Designing a minibinder against a universal stress protein

The target is a universal stress protein from Micrococcales, or possibly one domain of it. Its binding site combines a strand that offers backbone hydrogen bonds, neighbouring helices with nonpolar side chains, and loops carrying charged residues.

Target sequence: MSTATITRDTRPILVGVDGSSTSVEALRTAGRLGAALNLPIRAVTTWVVDPGFGGYVPIDVTGPQEVAQEILDRALAVAFDGEPPVDLEAALVYGPAAPTLIEQSETASMMIVGSRGLGGFRGMLLGSVSVACVHHAHCPVLVIRPEERTADSA

Starting minibinder, 87 residues: YKVNFVLEIDPEDDTLYIVFYGDEDDDGPESAELHFTLDEAEEFLEEYENGENFEEFSDPLAKLAKIFPKEFEQFFRILKAIVKVFR

Backbone model:
């Protein structure tokens, strides 16, 4: 008889990746928490075709997808020094960032988002995507602040 | 009850801020907010794992545990992982 058969949530930790330093810190935090929780990580970069002020509506829609792939690949390399966790799934998903991440949260055990400013969730600005996720996600949300490189006092 | 809690760690003083969002049927403007230092969170986790009655904590935790025990267990696993990672 096994010592414990614990039914628990094994769904991944969801991280939205836009290439910002905040999303890199969210990835690093997800790596540490995934190891502690024994959960896989789902790193998602969203993409859309933007017909607006980038010029003409693109004839070749693979360009935005390729840019998103590069953003995701670079963020993973920076966050993990080129060695992402073996159980990390990287995915590109077509759609606007906030609605897409909120939908993805339906199959996640938690989501990690960053704050834009000092003070984090409680009184400072979150980005519009993070605000939407905090209020509408279908799973617990961890808000992290960008890591200060003077964290010697941490 | 909708399980939607938000956690933030303040790197200056290692304080965890935990907000529970209530259902849209709640009268309050938000749910409840809890503050733990990492030491207090560790103490709480130990008391829970020792089987102590946690109804002496805040009403949001007691309500979550009573109505949504799976989500309460998930909260404890996440909190335990945060304490381990950020200590």

At the outset, the binder's first strand pairs with target V141 and V143, while its third helix lies against target L33, L37, M110 and P140. All structures here are computed, and every stated effect on binding comes from a calculated assessment of the interface rather than a measurement. Each step makes substitutions in the incumbent, the best binder so far.

Step 1. What happens with E8->M, I78->S and V85->G?

Result: The design ranks far worse, and the start remains the incumbent. The variant cannot be placed reliably on the target. Originally, binder E8 touches target V143, binder I78 covers target M110 and P140, and binder V85 meets target R32 and L33. Serine and glycine plausibly strip nonpolar surface from the helix, though no substitution is tested alone.

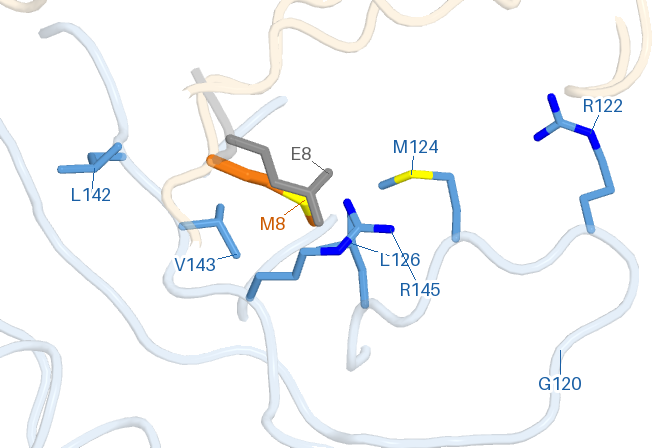
E8->M near target V143 and R145, with the old side chain gray, the new one orange and target residues blue. The close-ups each come from a single predicted structure, whose polar contacts are dashed; only those that persist from model to model count as bonds in the text.

Step 2. How does the design fare with V6->A and Q74->K?

Result: It ranks about the same, so the incumbent stays. Alanine still reaches target V134 and also touches V141. Lysine keeps glutamine's hydrogen bond to the target S109 backbone and adds a salt bridge to target D9, but sits near positive target R11. Attraction and repulsion may roughly cancel.

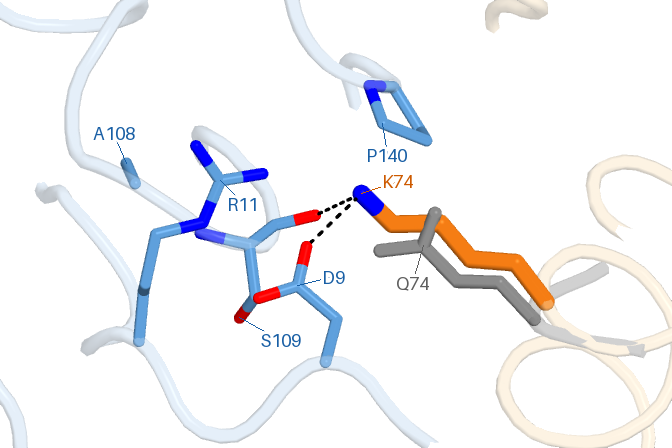
Q74->K beside target D9, R11, S109 and P140.

Step 3. What follows from E12->F, I78->F and I82->A?

Result: The modelled interface deteriorates, and nothing is kept. Binder F12 gains contact with target E147 and binder F78 with target L142, while position 82 loses its faint contact with L142. Binder P11 also leaves target R145. These mixed changes do not clearly explain the decline.

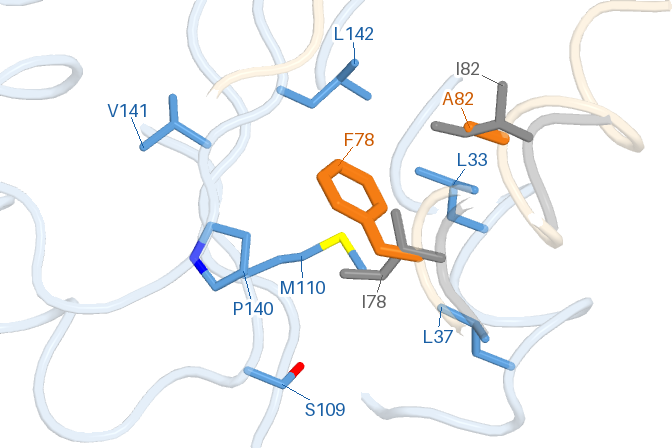
I78->F and I82->A among target L33, M110, P140 and L142.

Step 4. What do Q74->I and A81->L do?

Result: The variant ranks far worse and is dropped. No dependable complex is predicted. Isoleucine cannot make glutamine's side-chain hydrogen bond to target S109, and leucine may be too large where alanine rests on target L37. Either could be responsible.

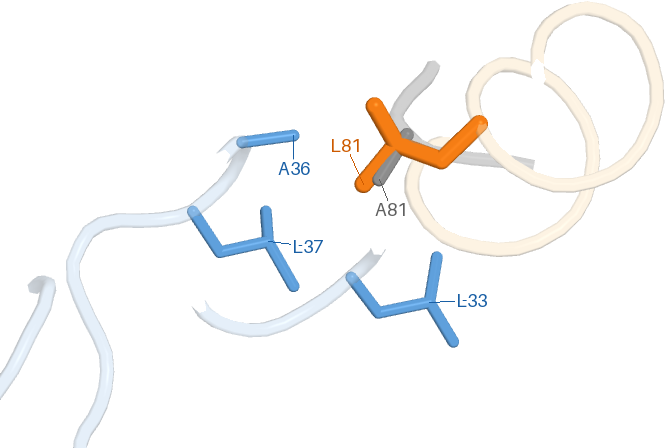
A81->L facing target L33, A36 and L37.

Step 5. How do P11->L and Q74->K compare with the incumbent?

Result: The design ranks better and becomes the incumbent. Binder P11 leans on target R145; leucine instead forms a backbone hydrogen bond with it and touches target P146. Binder I9 now pairs with the backbone of target V143 and R145 and rests against I144. Proline has no backbone NH to donate, so replacing it probably lets the strand pairing extend. Binder K74 repeats its contacts from step 2, which points to L11 as the likelier cause.

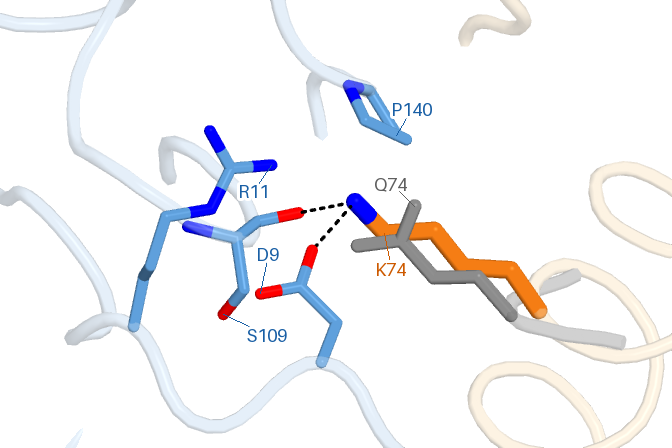
Q74->K with target D9, R11, S109 and P140.

Step 6. What is the effect of N4->H and E12->P?

Result: This variant ranks worse and is set aside. Histidine loses asparagine's hydrogen bonds to the backbone of target A137 and C139, and proline gives up glutamate's contact with target E147. The binder moves, and its F5 and L7 no longer pair with target V141. Binder N4 may therefore anchor that end of the strand.

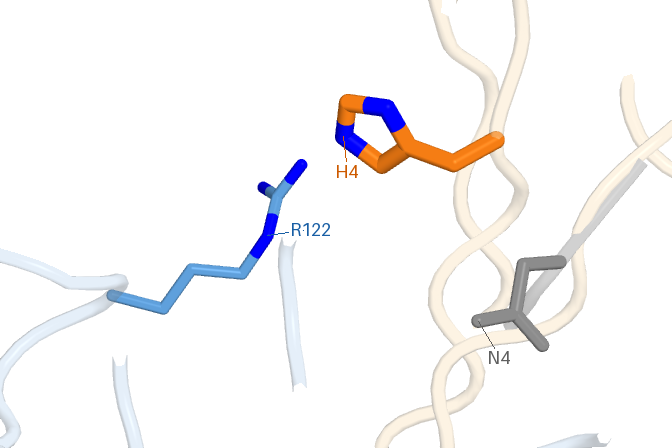
N4->H near target R122, with the old binder laid onto the new pose.

Step 7. Where do D10->E, E12->R and A81->G leave the design?

Result: It ranks far worse, leaving the incumbent in place. With no trustworthy placement, only the old contacts offer clues. A longer side chain may disturb binder D10's salt bridge with target R145, arginine reverses the charge beside target E147, and glycine removes the methyl group touching target L37 and may loosen the helix.

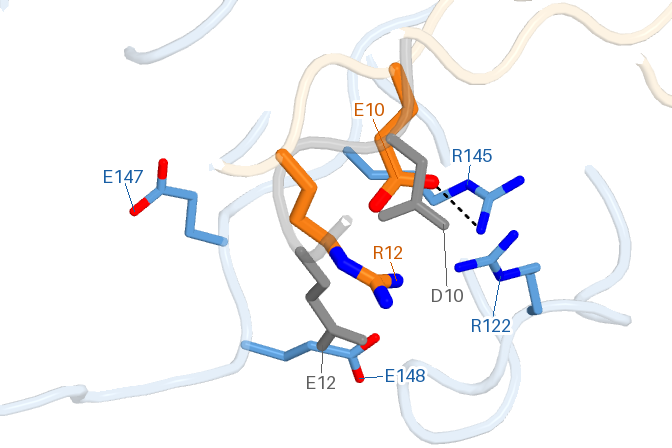
D10->E and E12->R near target R145, E147 and E148.

Step 8. What comes of V6->A and I9->L?

Result: The modelled interface improves, and both substitutions carry forward. Their contacts stay the same: binder A6 touches target V134, while binder L9 pairs with target V143 and R145 and lies against I144. Binder L11, however, now also reaches target E25. Leucine's different branching may seat this stretch better, although its effect is not isolated.

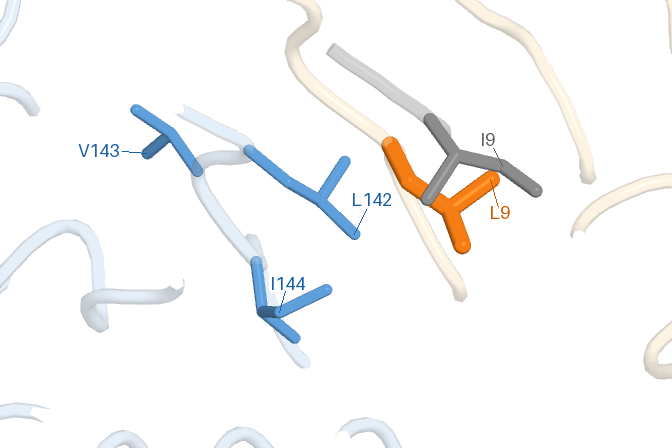
I9->L alongside target L142, V143 and I144.

Step 9. How does the interface respond to L7->Q, L11->T and A81->E?

Result: The modelled interface deteriorates sharply, and the incumbent stands. The binder's position becomes uncertain. In the incumbent, L7 pairs with target V141 and V143, L11 nestles among target E25, I144 and P146, and A81 meets target L37. Polar replacements probably suit these largely nonpolar surroundings poorly.

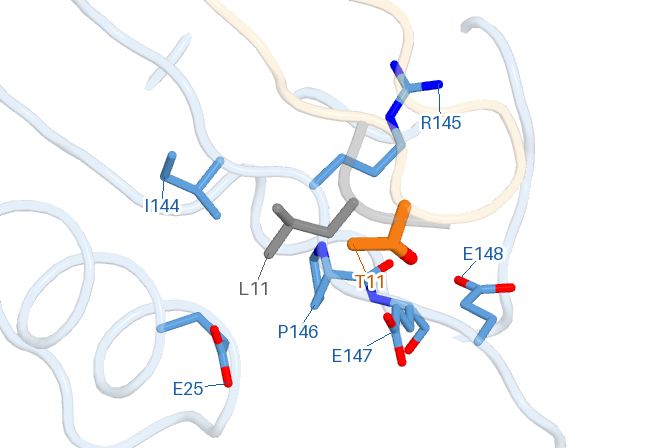
L11->T near target E25, I144, R145 and P146, with the variant laid onto the earlier pose.

Step 10. What happens with L9->Q and Y21->W?

Result: The design ranks far worse and is discarded. Glutamine keeps the backbone pairing but loses leucine's contact with target I144, and binder L11 loses its hydrogen bond to target R145. Tryptophan touches target V134, as tyrosine does, but misses H135. Backbone pairing at position 9 seems insufficient without nonpolar packing, though tryptophan may share the blame.

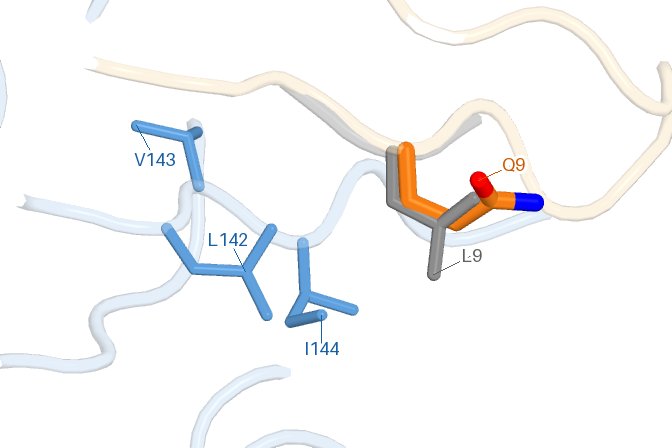
L9->Q beside target L142, V143 and I144.

Step 11. How do I78->W and V85->E fare?

Result: They rank worse, and neither is retained. Tryptophan keeps target M110 and reaches others, including I13, L33 and L39, but leaves P140. Glutamate trades target L33 for A36 and loses the backbone hydrogen bond to R32. The binder shifts, and its K74 loses the bond to target S109. The bulky ring may displace the helix despite touching more of the target.

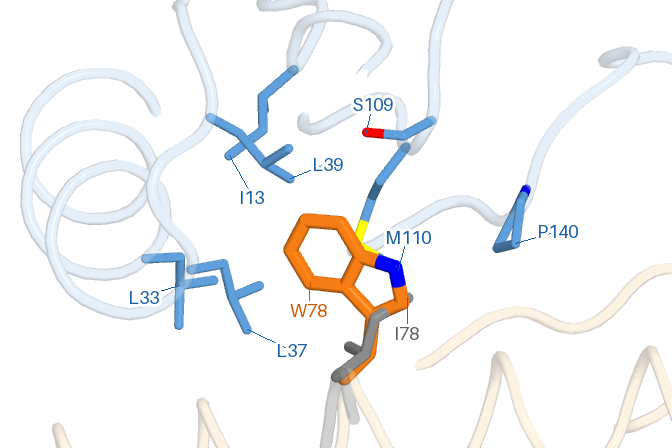
I78->W among target I13, L33, L37, L39, M110 and P140.

Step 12. What do L11->R, E12->N and I82->W bring?

Result: The variant ranks far worse, so the incumbent holds. No credible arrangement emerges. Arginine puts a positive charge where leucine meets target I144 and R145, and tryptophan may crowd isoleucine's place against target L33 and L142. Binder E12 only grazes the target, making it a less likely cause.

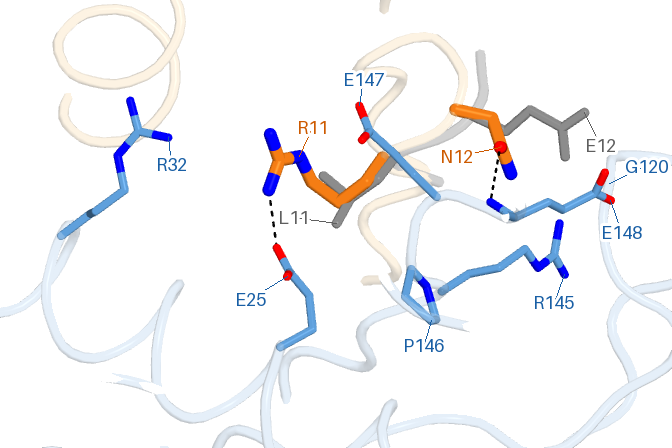
L11->R and E12->N near target E25, R145, P146 and E147.

Step 13. What is the outcome of L9->K and V85->E?

Result: The modelled interface deteriorates greatly, and both are dropped. Lysine preserves the backbone pairing but loses target I144, while glutamate again leaves target L33. The binder moves, and its L11 loses contact with target P146 and its bond to R145. The resemblance to step 10 suggests that position 9 needs a nonpolar side chain.

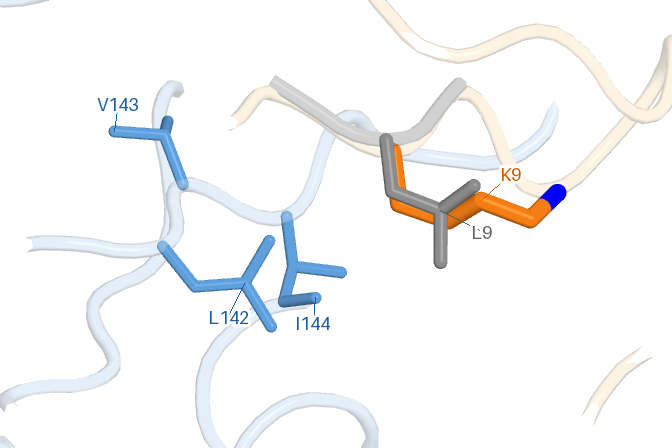
L9->K next to target L142, V143 and I144.

Step 14. How does the design rank with L9->D and R77->M?

Result: It ranks far worse, and the incumbent is unchanged. Aspartate loses both the backbone pairing and target I144, merely brushing R145 as the binder shifts. Methionine exchanges arginine's slight contact with target L37 for packing against target R8. Aspartate, charged and poorly suited to strands, is the likelier culprit.

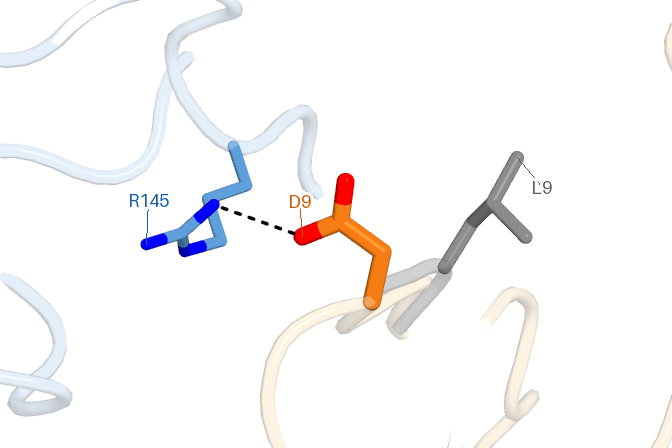
L9->D near target R145, with the old binder laid onto the new pose.

Step 15. What follows from E8->M and L11->D?

Result: The design ranks worse and is not adopted. Methionine still touches target V143 but forfeits the salt bridge to R145. Aspartate loses leucine's packing and backbone bond and lies near negative target E147, while binder L9 comes unpaired. Repulsion and lost packing may together peel this end of the strand away.

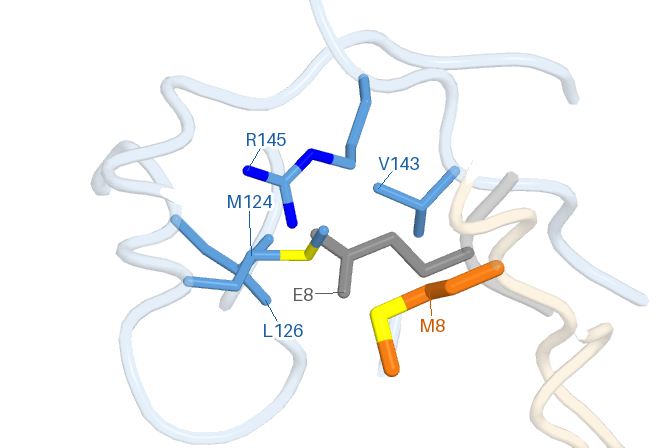
E8->M with target M124, L126, V143 and R145.

Step 16. What is the effect of G28->S, E49->P and I67->K?

Result: The design ranks better and becomes the incumbent. None of these positions touches the target steadily, before or after, so their contacts do not explain the gain. Serine and proline might stiffen their loops, and lysine might suit the second helix, but this is conjecture.

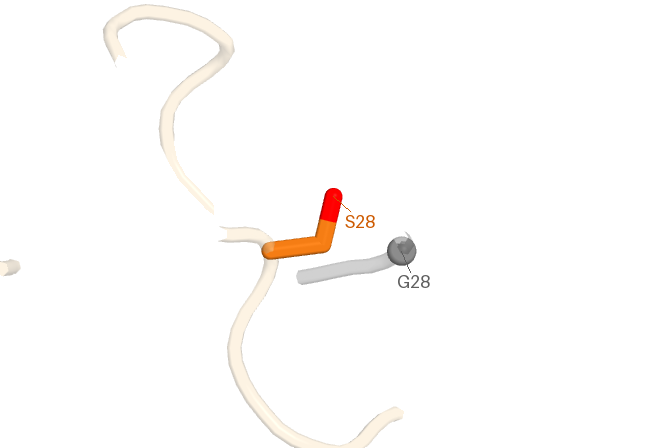
G28->S with the old binder laid onto the new pose and no target residue close enough to draw.

The best design overall comes from step 16 and ranks far better than the start. It carries V6->A, I9->L, P11->L, G28->S, E49->P, I67->K and Q74->K, and its interface is predicted with confidence.

Final sequence: YKVNFALELDLEDDTLYIVFYGDEDDDSPESAELHFTLDEAEEFLEEYPNGENFEEFSDPLAKLAKKFPKEFEKFFRILKAIVKVFR

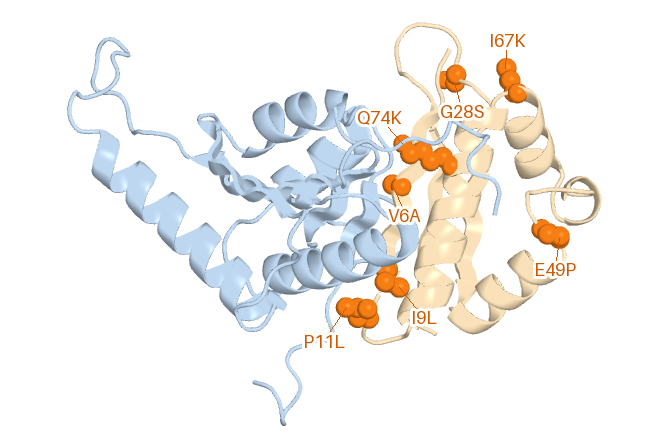
The final complex, with the target pale blue, the binder pale orange and side chains that differ from the start as orange spheres.

The predictions favor a binder strand that pairs with the target from V141 through R145. Along it, they favor asparagine at binder position 4 for bonds to the target backbone, a small nonpolar residue at 6, acidic residues at 8 and 10 near target R145, and leucine at 7, 9 and 11. Every variant with a polar or charged residue at 9 or 11 ranks lower, and proline at 11 appears to cut the pairing short.

On the binder's third helix, the predictions favor lysine or glutamine at 74 to reach target S109, alanine at 81 against target L37, and medium-sized aliphatic residues at 78, 82 and 85 against target M110, P140, L142 and L33. They argue against aromatic bulk at 78 or 82, shrinking these aliphatic side chains, and glutamate at 81 or 85. Because the substitutions come in groups, each single-position preference remains an inference.